Researcher: The target is a Roadblock/LAMTOR2 domain-containing protein from Nitrosotalea: MEIDPKIRFATIFDMTGQVLFSAHREGVVNLLSPEESQKSLHLAINAWKSRNEVSDKIGKGKYALVEYEKLKRITMPLDSEHILYITTDVEADHGPIIYRALRLKHDALHTPEGMP

The starting binder is an antibody Fv, numbered sequentially along each chain: VH: QVQLVQSGAEVKKPGASVKVSCKASGYIPRSSQASWVRQAPGQGIEWMGWIIALFGLFNYAQKVQGRVTMTTDRSTSTAYMDLRSLRSDDTAVYYCARGLKGKEPGSNELRTMAVWGQGTTVTVSS VL: DVVMTQSPLSLPVTLGQPASISCRSSQSLLDEYGNILLNWFQQRPGQSPRRLIYKASNRASGVPDRFSGSGSGTDFTLKISRVEAEDVGFYYCMQLYDQSYTFGGGTKVEIK

Predicted structure:
């Protein structure tokens, strides 16, 4: 949430759908039901599994953006087992958000384990 | 299963620091949250903070913000909590807790404090 | 910070009778995925806490079926259907909905 005030929700989950971290903007209500939100997680997992099948040929996928009329959804693999899932207001500028998320991923992967 | 073994009791003077270790025997997922709580004599449980070392994520309780650092060492499967500028009201039993992998999708099992250490008594007296 | 309020503070019970502990949060603990982010812990005298219930109603592995959790939103209950001598100790609820976790004040269960 420190990345951009127009981020609605940010979630890190593993490939089994287990949520490691979740944050939301104060006062924001999820537009989806809990069941629809769980389905979205699993769809994102399956989509990234499919994208990874061709990574040896065209490289690893970096992110996916879906723009809806009411919100934007960004997904990004953090490593082979974890996905970052961000939703934003429709008016958010997704370019800077994606850029900063990619930088945070890079910094996390190159930080020695155990460093706060 | 998994056991957490903490370092031994400590007696400290005000102004000193203490570093408590928490070593896991057995498998801890890389994404497992390490949490620290404390319990003053005759009192309830107070949350101090958590760390998810894999992604460099952490959060500390406001009461200890600026005085605490939580780290892990994956090569030894050990979590650490370093509390500085000790005061007499820091006298407590300090516990570590770790999350284990849950089976349900969308679960927060990795943050649920599934396994606990035996506790480390820290006494701060002048 | 989310405030967690437990009641009663002390609960004397007769062996074999039911016990009920209440926990109330200052805000809803329901996340966007339908998880209720409330845990119950037991601390027997002289021991470390142990997890009893996670996500409001799910028993942790190795916890007897006489323990059950219920509730949603802001009101939660831990029930022991038939209290045994080994159930003496303190019981705590904890919310993990917020990034800063909060415990309830605790409930002491003791045998009359």

How does it sit?

Modeller: All structures and binding effects here are computed, not measured. Antibody residues carry VH or VL; the others are the target's. CDR-H2 lies against strand residues I12, L20, F21, L78 and H82, while CDR-H3 hydrogen-bonds along G17 to V19. CDR-L1 reaches F9, T11 and the helix bearing S37, Q38 and L41, and CDR-L3 meets F21, S22 and H24. This design is our first reference.

Researcher: The first round pairs VH G102L with VL Y33R. The glycine's backbone hydrogen-bonds to Q18; the tyrosine hydrogen-bonds to T11 and Q38 and nestles against V19 and the helix. Would this disrupt binding?

Modeller: Yes, predicted binding is disrupted. No reliable placement emerges, so new contacts can't be read. Arginine may suit that partly greasy site poorly, but either mutation could be responsible.

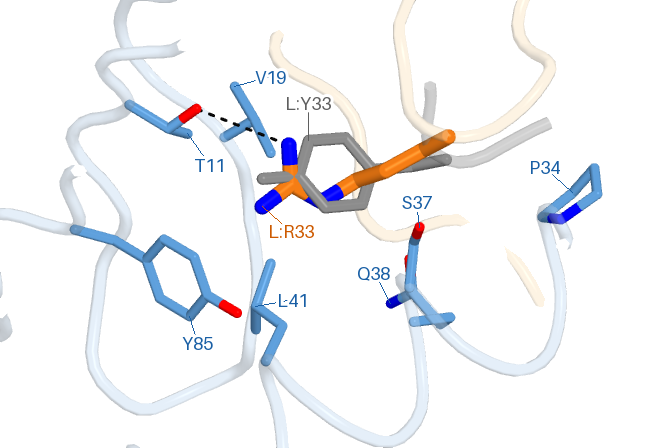
VL Y33R near target T11, V19, S37, Q38 and L41, with the old side chain gray, the new one orange and target residues blue. Throughout, dashed lines are the polar contacts of just the one model drawn; some don't hold up in repeat predictions, and the text doesn't count them.

Researcher: Does VH S31D/VL D31S enhance binding? The CDR-H1 serine rests on L20, and the CDR-L1 aspartate has no lasting contact.

Modeller: Yes, it is predicted to, and becomes the reference. VH D31 hydrogen-bonds to H82, though it lies near the like-charged D14, and VL S31 stays unengaged. Salt bridges also appear from VH R30 to D79 and VH R111 to D14. These polar pairings may explain the gain, which belongs to both mutations jointly.

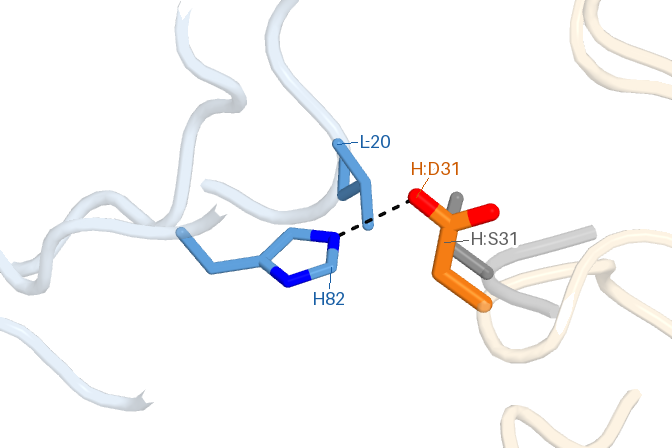
VH S31D beside target L20 and H82.

Researcher: VL Y33 now hydrogen-bonds to T11 and leans on S37 and L41, while VL D98 in CDR-L3 holds nothing steadily. Explain what VL Y33F/D98S does.

Modeller: It enhances modelled binding and is carried forward. The antibody shifts, with VL F33 settling among F9, T11, F13, V19, S37, L41 and Y85, and VL S98 grazing S22. Losing the hydroxyl may let the ring sit better in this largely hydrophobic pocket, though neither mutation is tested alone.

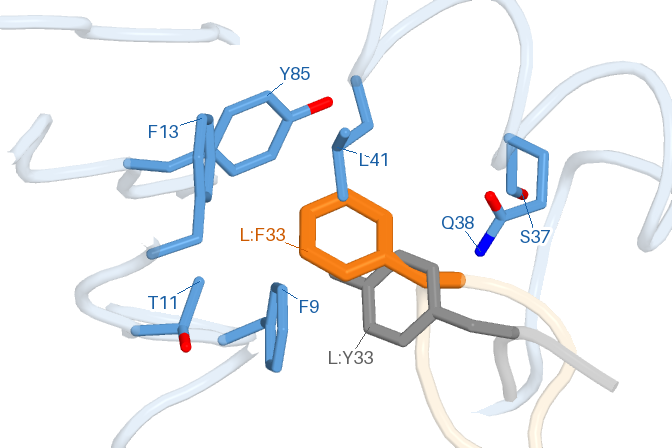
VL Y33F among target F9, T11, F13, S37, L41 and Y85.

Researcher: What happens with VH L54K? That CDR-H2 leucine only brushes D79, H82 and A108.

Modeller: Predicted binding improves, giving a new reference. The lysine forms a salt bridge with D79, and VL V2 and VL Q27 pick up E26 and G27. The likely reason is that an underused hydrophobic residue beside an acid gives way to a complementary charge.

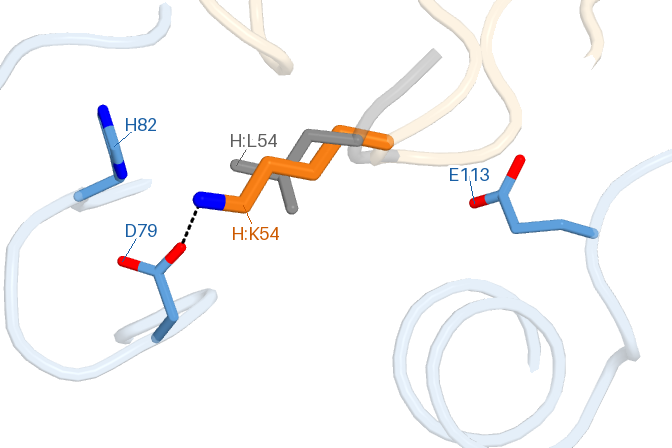
VH L54K with target D79, H82 and E113.

Researcher: Quick question: does VH D31S/VL L96N bind better? The aspartate hydrogen-bonds to H82, and the CDR-L3 leucine skims S22.

Modeller: No, computed binding stays about the same, so the reference stands. The restored serine just reaches L20, and the asparagine finds no regular partner. The bond to H82 seems dispensable in this setting.

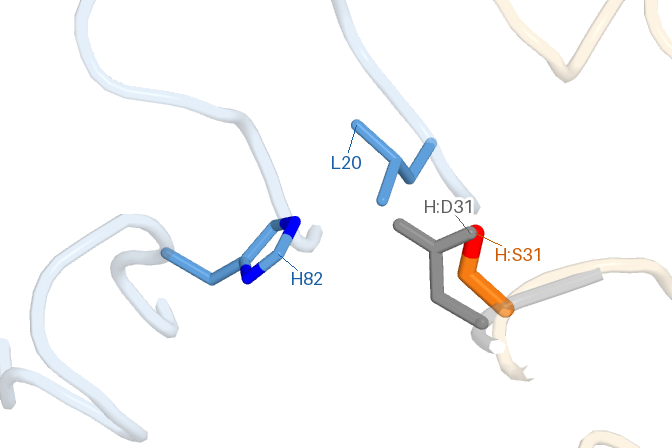
VH D31S next to target L20 and H82.

Researcher: Would VH L110G/VL S100P disrupt binding? The CDR-H3 leucine lies on L20; the CDR-L3 serine makes no consistent contact.

Modeller: No, binding looks undisturbed in the prediction, and we keep the reference. Neither new residue engages the target, while VH E109 moves against V19. The leucine's contact is probably minor or easily compensated.

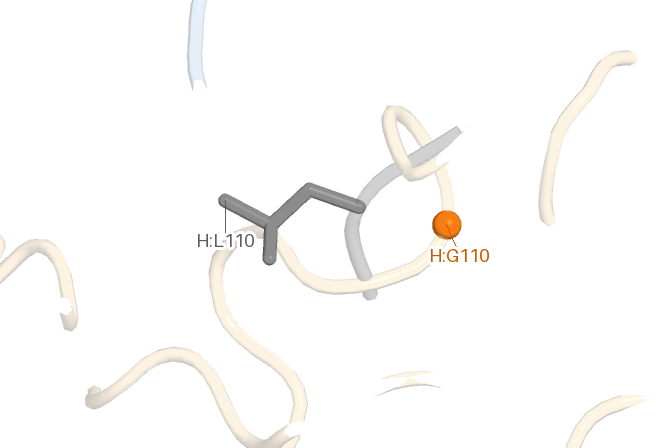
VH L110G, with the old binder overlaid on the new pose and no target residue near enough to draw.

Researcher: VH F55 in CDR-H2 presses against I12, L78 and H82. Does VH F55L enhance binding?

Modeller: No, it reduces predicted binding and is dropped. Leucine reaches the same residues, but VH I52 loses F21 and VL Q27 loses its bond to G27. Presumably the larger, flat ring fills this patch better, so hydrophobicity alone is not enough.

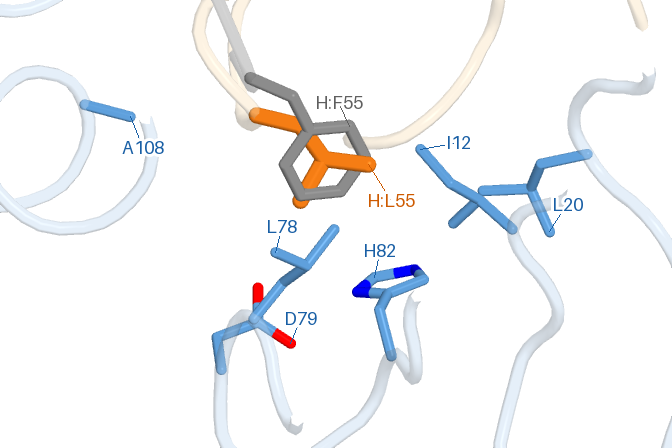
VH F55L against target I12, L78 and H82.

Researcher: Explain what VH L57N/G102K does. The CDR-H2 leucine sits on M1 and L104, and the glycine now has only a glancing contact with Q18.

Modeller: It impairs modelled binding, so the reference stays. The asparagine hardly reaches M1 and F21, while the lysine's backbone hydrogen-bonds to Q18. Lost hydrophobic packing is a plausible cause, although the lysine may contribute.

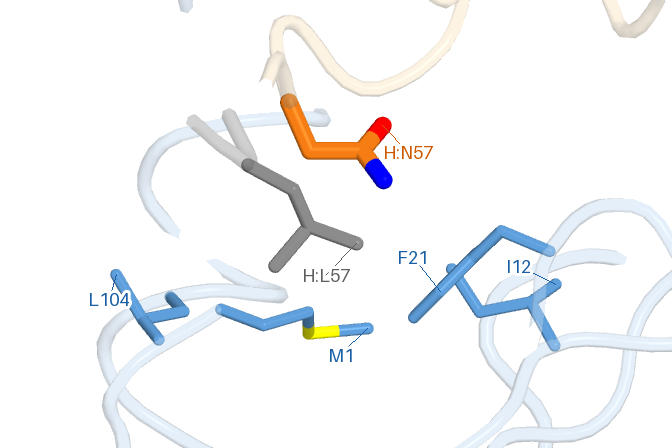
VH L57N near target M1, I12, F21 and L104.

Researcher: What happens with VH G102S/VL E32L? The glycine brushes Q18. The CDR-L1 glutamate lies against F9, hydrogen-bonds to S37, and uses its backbone to bond with H24 and S37.

Modeller: Predicted binding deteriorates sharply, and the pair is discarded. The serine still only brushes Q18. The leucine contacts F9 and N30 and keeps the backbone bond to S37, but cannot hydrogen-bond through its side chain. The antibody shifts and CDR-H2 loses packing. I suspect the missing glutamate, though this pair can't establish that.

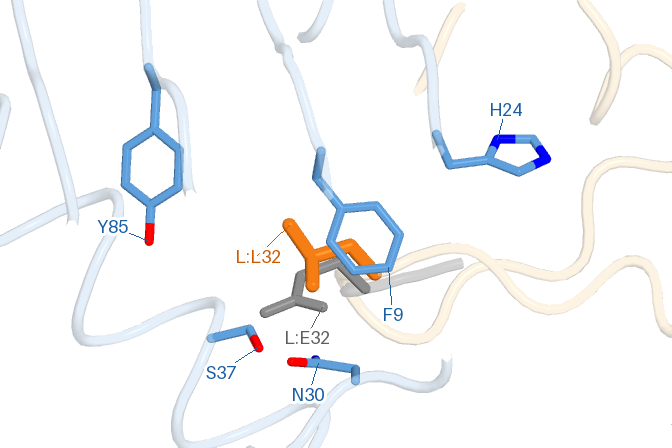
VL E32L among target F9, H24, N30 and S37.

Researcher: Does VH L57R/VL Y101H bind better? The leucine covers M1 and L104, and the CDR-L3 tyrosine grazes F21.

Modeller: No, it is expected to bind far worse and isn't kept. Arginine lies on F21 instead, histidine makes no stable contact, and the start of VL lets go of E26. Both polar replacements of VH L57 give up L104, suggesting a hydrophobic preference, but each comes with another mutation.

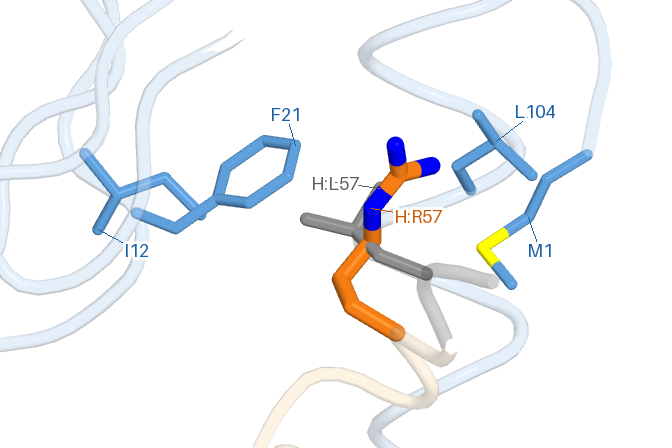
VH L57R near target M1, I12, F21 and L104.

Researcher: Would VL E32V alone disrupt binding? Again, the glutamate touches F9 and bonds with H24 and S37.

Modeller: Yes, severely, in the prediction, so the glutamate stays. Valine contacts F9 and N30 and retains the backbone bonds to H24 and S37, but the side-chain bond to S37 is gone. Leucine lacks it too, which points to that polar contact as an anchor.

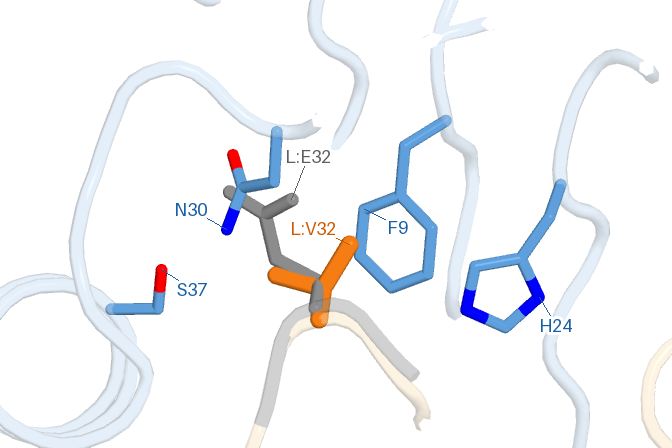
VL E32V among target F9, H24, N30 and S37.

Researcher: In CDR-H3, VH K101 rests on L20 and VH N108 skims G17 to V19 and Q38. Does VH K101N/N108Y enhance binding?

Modeller: No, computed binding is essentially unaltered, as is the reference. The tyrosine lies along V19, L20 and F21, with a backbone bond to V19. However, VH N101 and VH L110 lose L20, and VH D31 loses its bond to H82. Gains and losses may cancel.

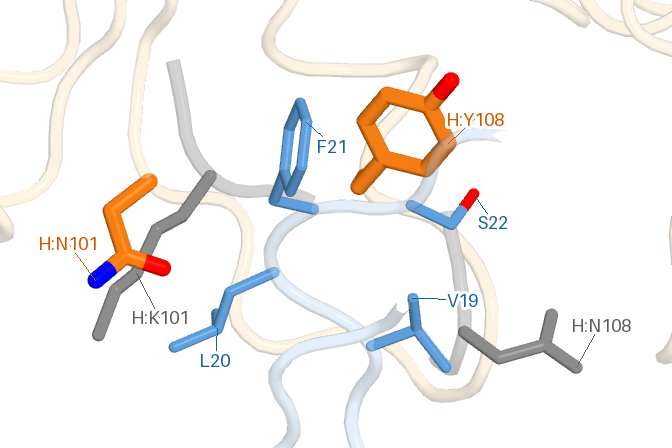
VH N108Y/K101N with target V19, L20, F21 and S22, the old binder overlaid on the new pose.

Researcher: Explain what VH N108T/VL Y97V does. The asparagine's contacts are faint, while the CDR-L3 tyrosine lies against H24 and bonds to it through the backbone.

Modeller: It impairs predicted binding and is set aside. Threonine holds nothing, valine scarcely meets H24, and the antibody shifts, loosening CDR-H2 from I12 and F21. Losing the grip on H24 seems the likelier cause.

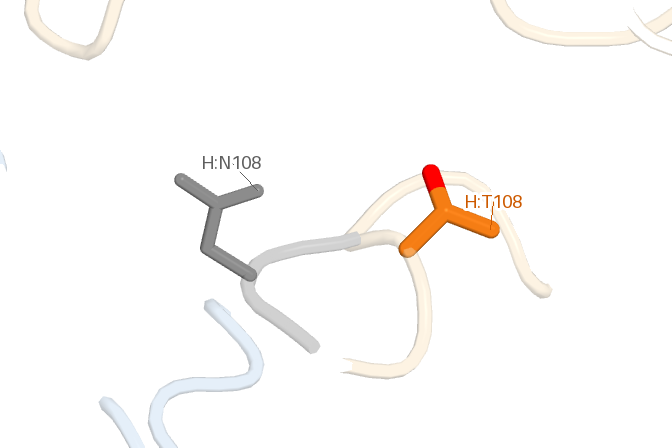
VH N108T, with the old binder overlaid on the new pose and no target residue within drawing range.

Researcher: What happens with VL S100P by itself? The serine has no regular target partner.

Modeller: Modelled binding stays level, and the reference remains. Proline doesn't engage either. Backbone bonds appear from VH E104 to Q18 and VL F33 to Q38, without evident benefit. The position seems to tolerate proline.

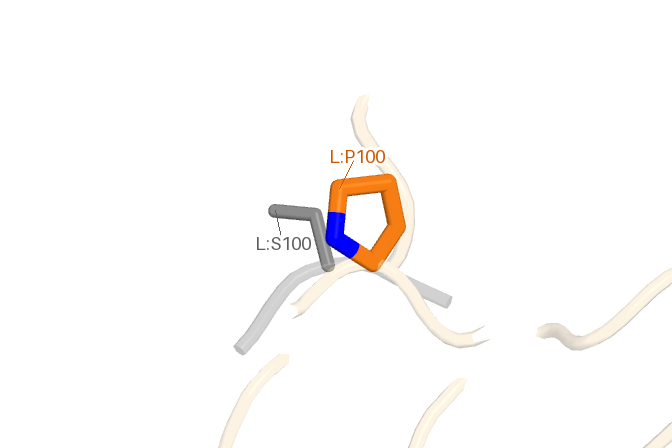
VL S100P, with no target residue close enough to show.

Researcher: Does VH N108G/VL Q99L bind better? The asparagine lightly touches G17 to V19 and Q38, and the CDR-L3 glutamine rests on I3.

Modeller: No, predicted binding is about the same, so nothing is adopted. Glycine makes no lasting contact, and leucine keeps I3 while adding A23. With both tyrosine and glycine apparently tolerated, VH position 108 looks permissive.

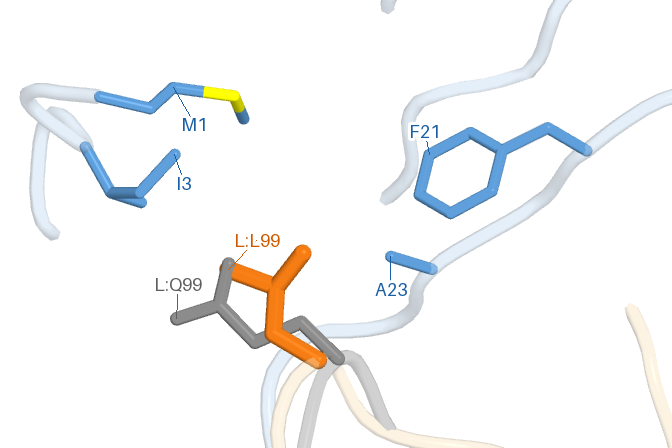
VL Q99L near target M1, I3, F21 and A23.

Researcher: Would VH I52A/VL Y97S disrupt binding? The CDR-H2 isoleucine sits against F21, and the tyrosine holds H24.

Modeller: Yes, modelled binding is weaker, and the reference stands. Alanine loses F21. Serine keeps a backbone bond with H24 but no packing, and VL E32 loses its own bond there. Both smaller replacements of VL Y97 accompany a decline, suggesting the ring matters, though neither is isolated.

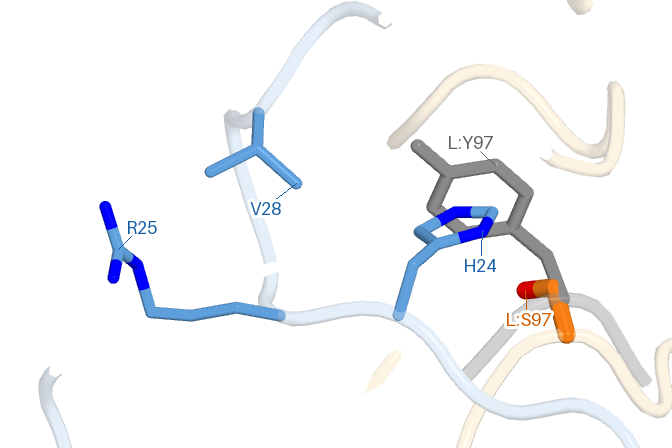
VL Y97S beside target H24, R25 and V28.

Researcher: Which design is best overall?

Modeller: The reference from round four, carrying VH S31D/L54K and VL D31S/Y33F/D98S. Its interface is confidently modelled, and it is predicted to bind far better than the start: VH: QVQLVQSGAEVKKPGASVKVSCKASGYIPRDSQASWVRQAPGQGIEWMGWIIAKFGLFNYAQKVQGRVTMTTDRSTSTAYMDLRSLRSDDTAVYYCARGLKGKEPGSNELRTMAVWGQGTTVTVSS VL: DVVMTQSPLSLPVTLGQPASISCRSSQSLLSEFGNILLNWFQQRPGQSPRRLIYKASNRASGVPDRFSGSGSGTDFTLKISRVEAEDVGFYYCMQLYSQSYTFGGGTKVEIK

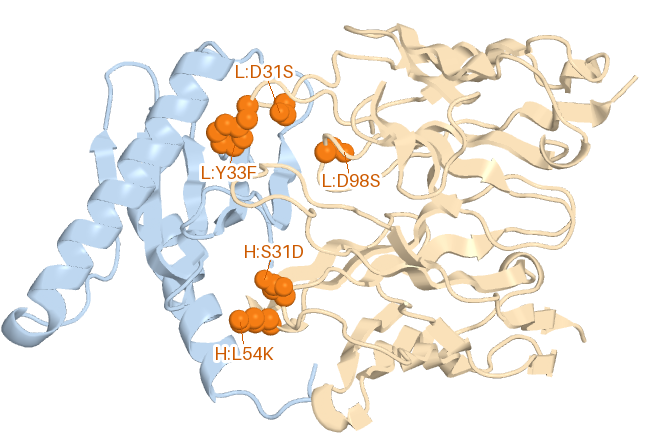
The whole final complex, target pale blue and binder pale orange, with side chains that differ from the start as orange spheres.

Researcher: What does this target want from a binder?

Modeller: The predictions most clearly favor glutamate at VL 32 bonding to S37, phenylalanine at VH 55 over I12, L78 and H82, and lysine at VH 54 opposite D79. Paired mutations add more tentative preferences: phenylalanine at VL 33 between strand and helix, tyrosine at VL 97 against H24, leucine at VH 57 on M1 and L104, and perhaps isoleucine at VH 52 on F21. VH 108, VH 110, VL 99 and VL 100 appear tolerant, while every replacement of VH G102 accompanies a decline, always with a second mutation. Above all, the predictions argue against making VL 32 hydrophobic, shrinking the aromatic contacts, or putting charged or polar side chains at VL 33 and VH 57.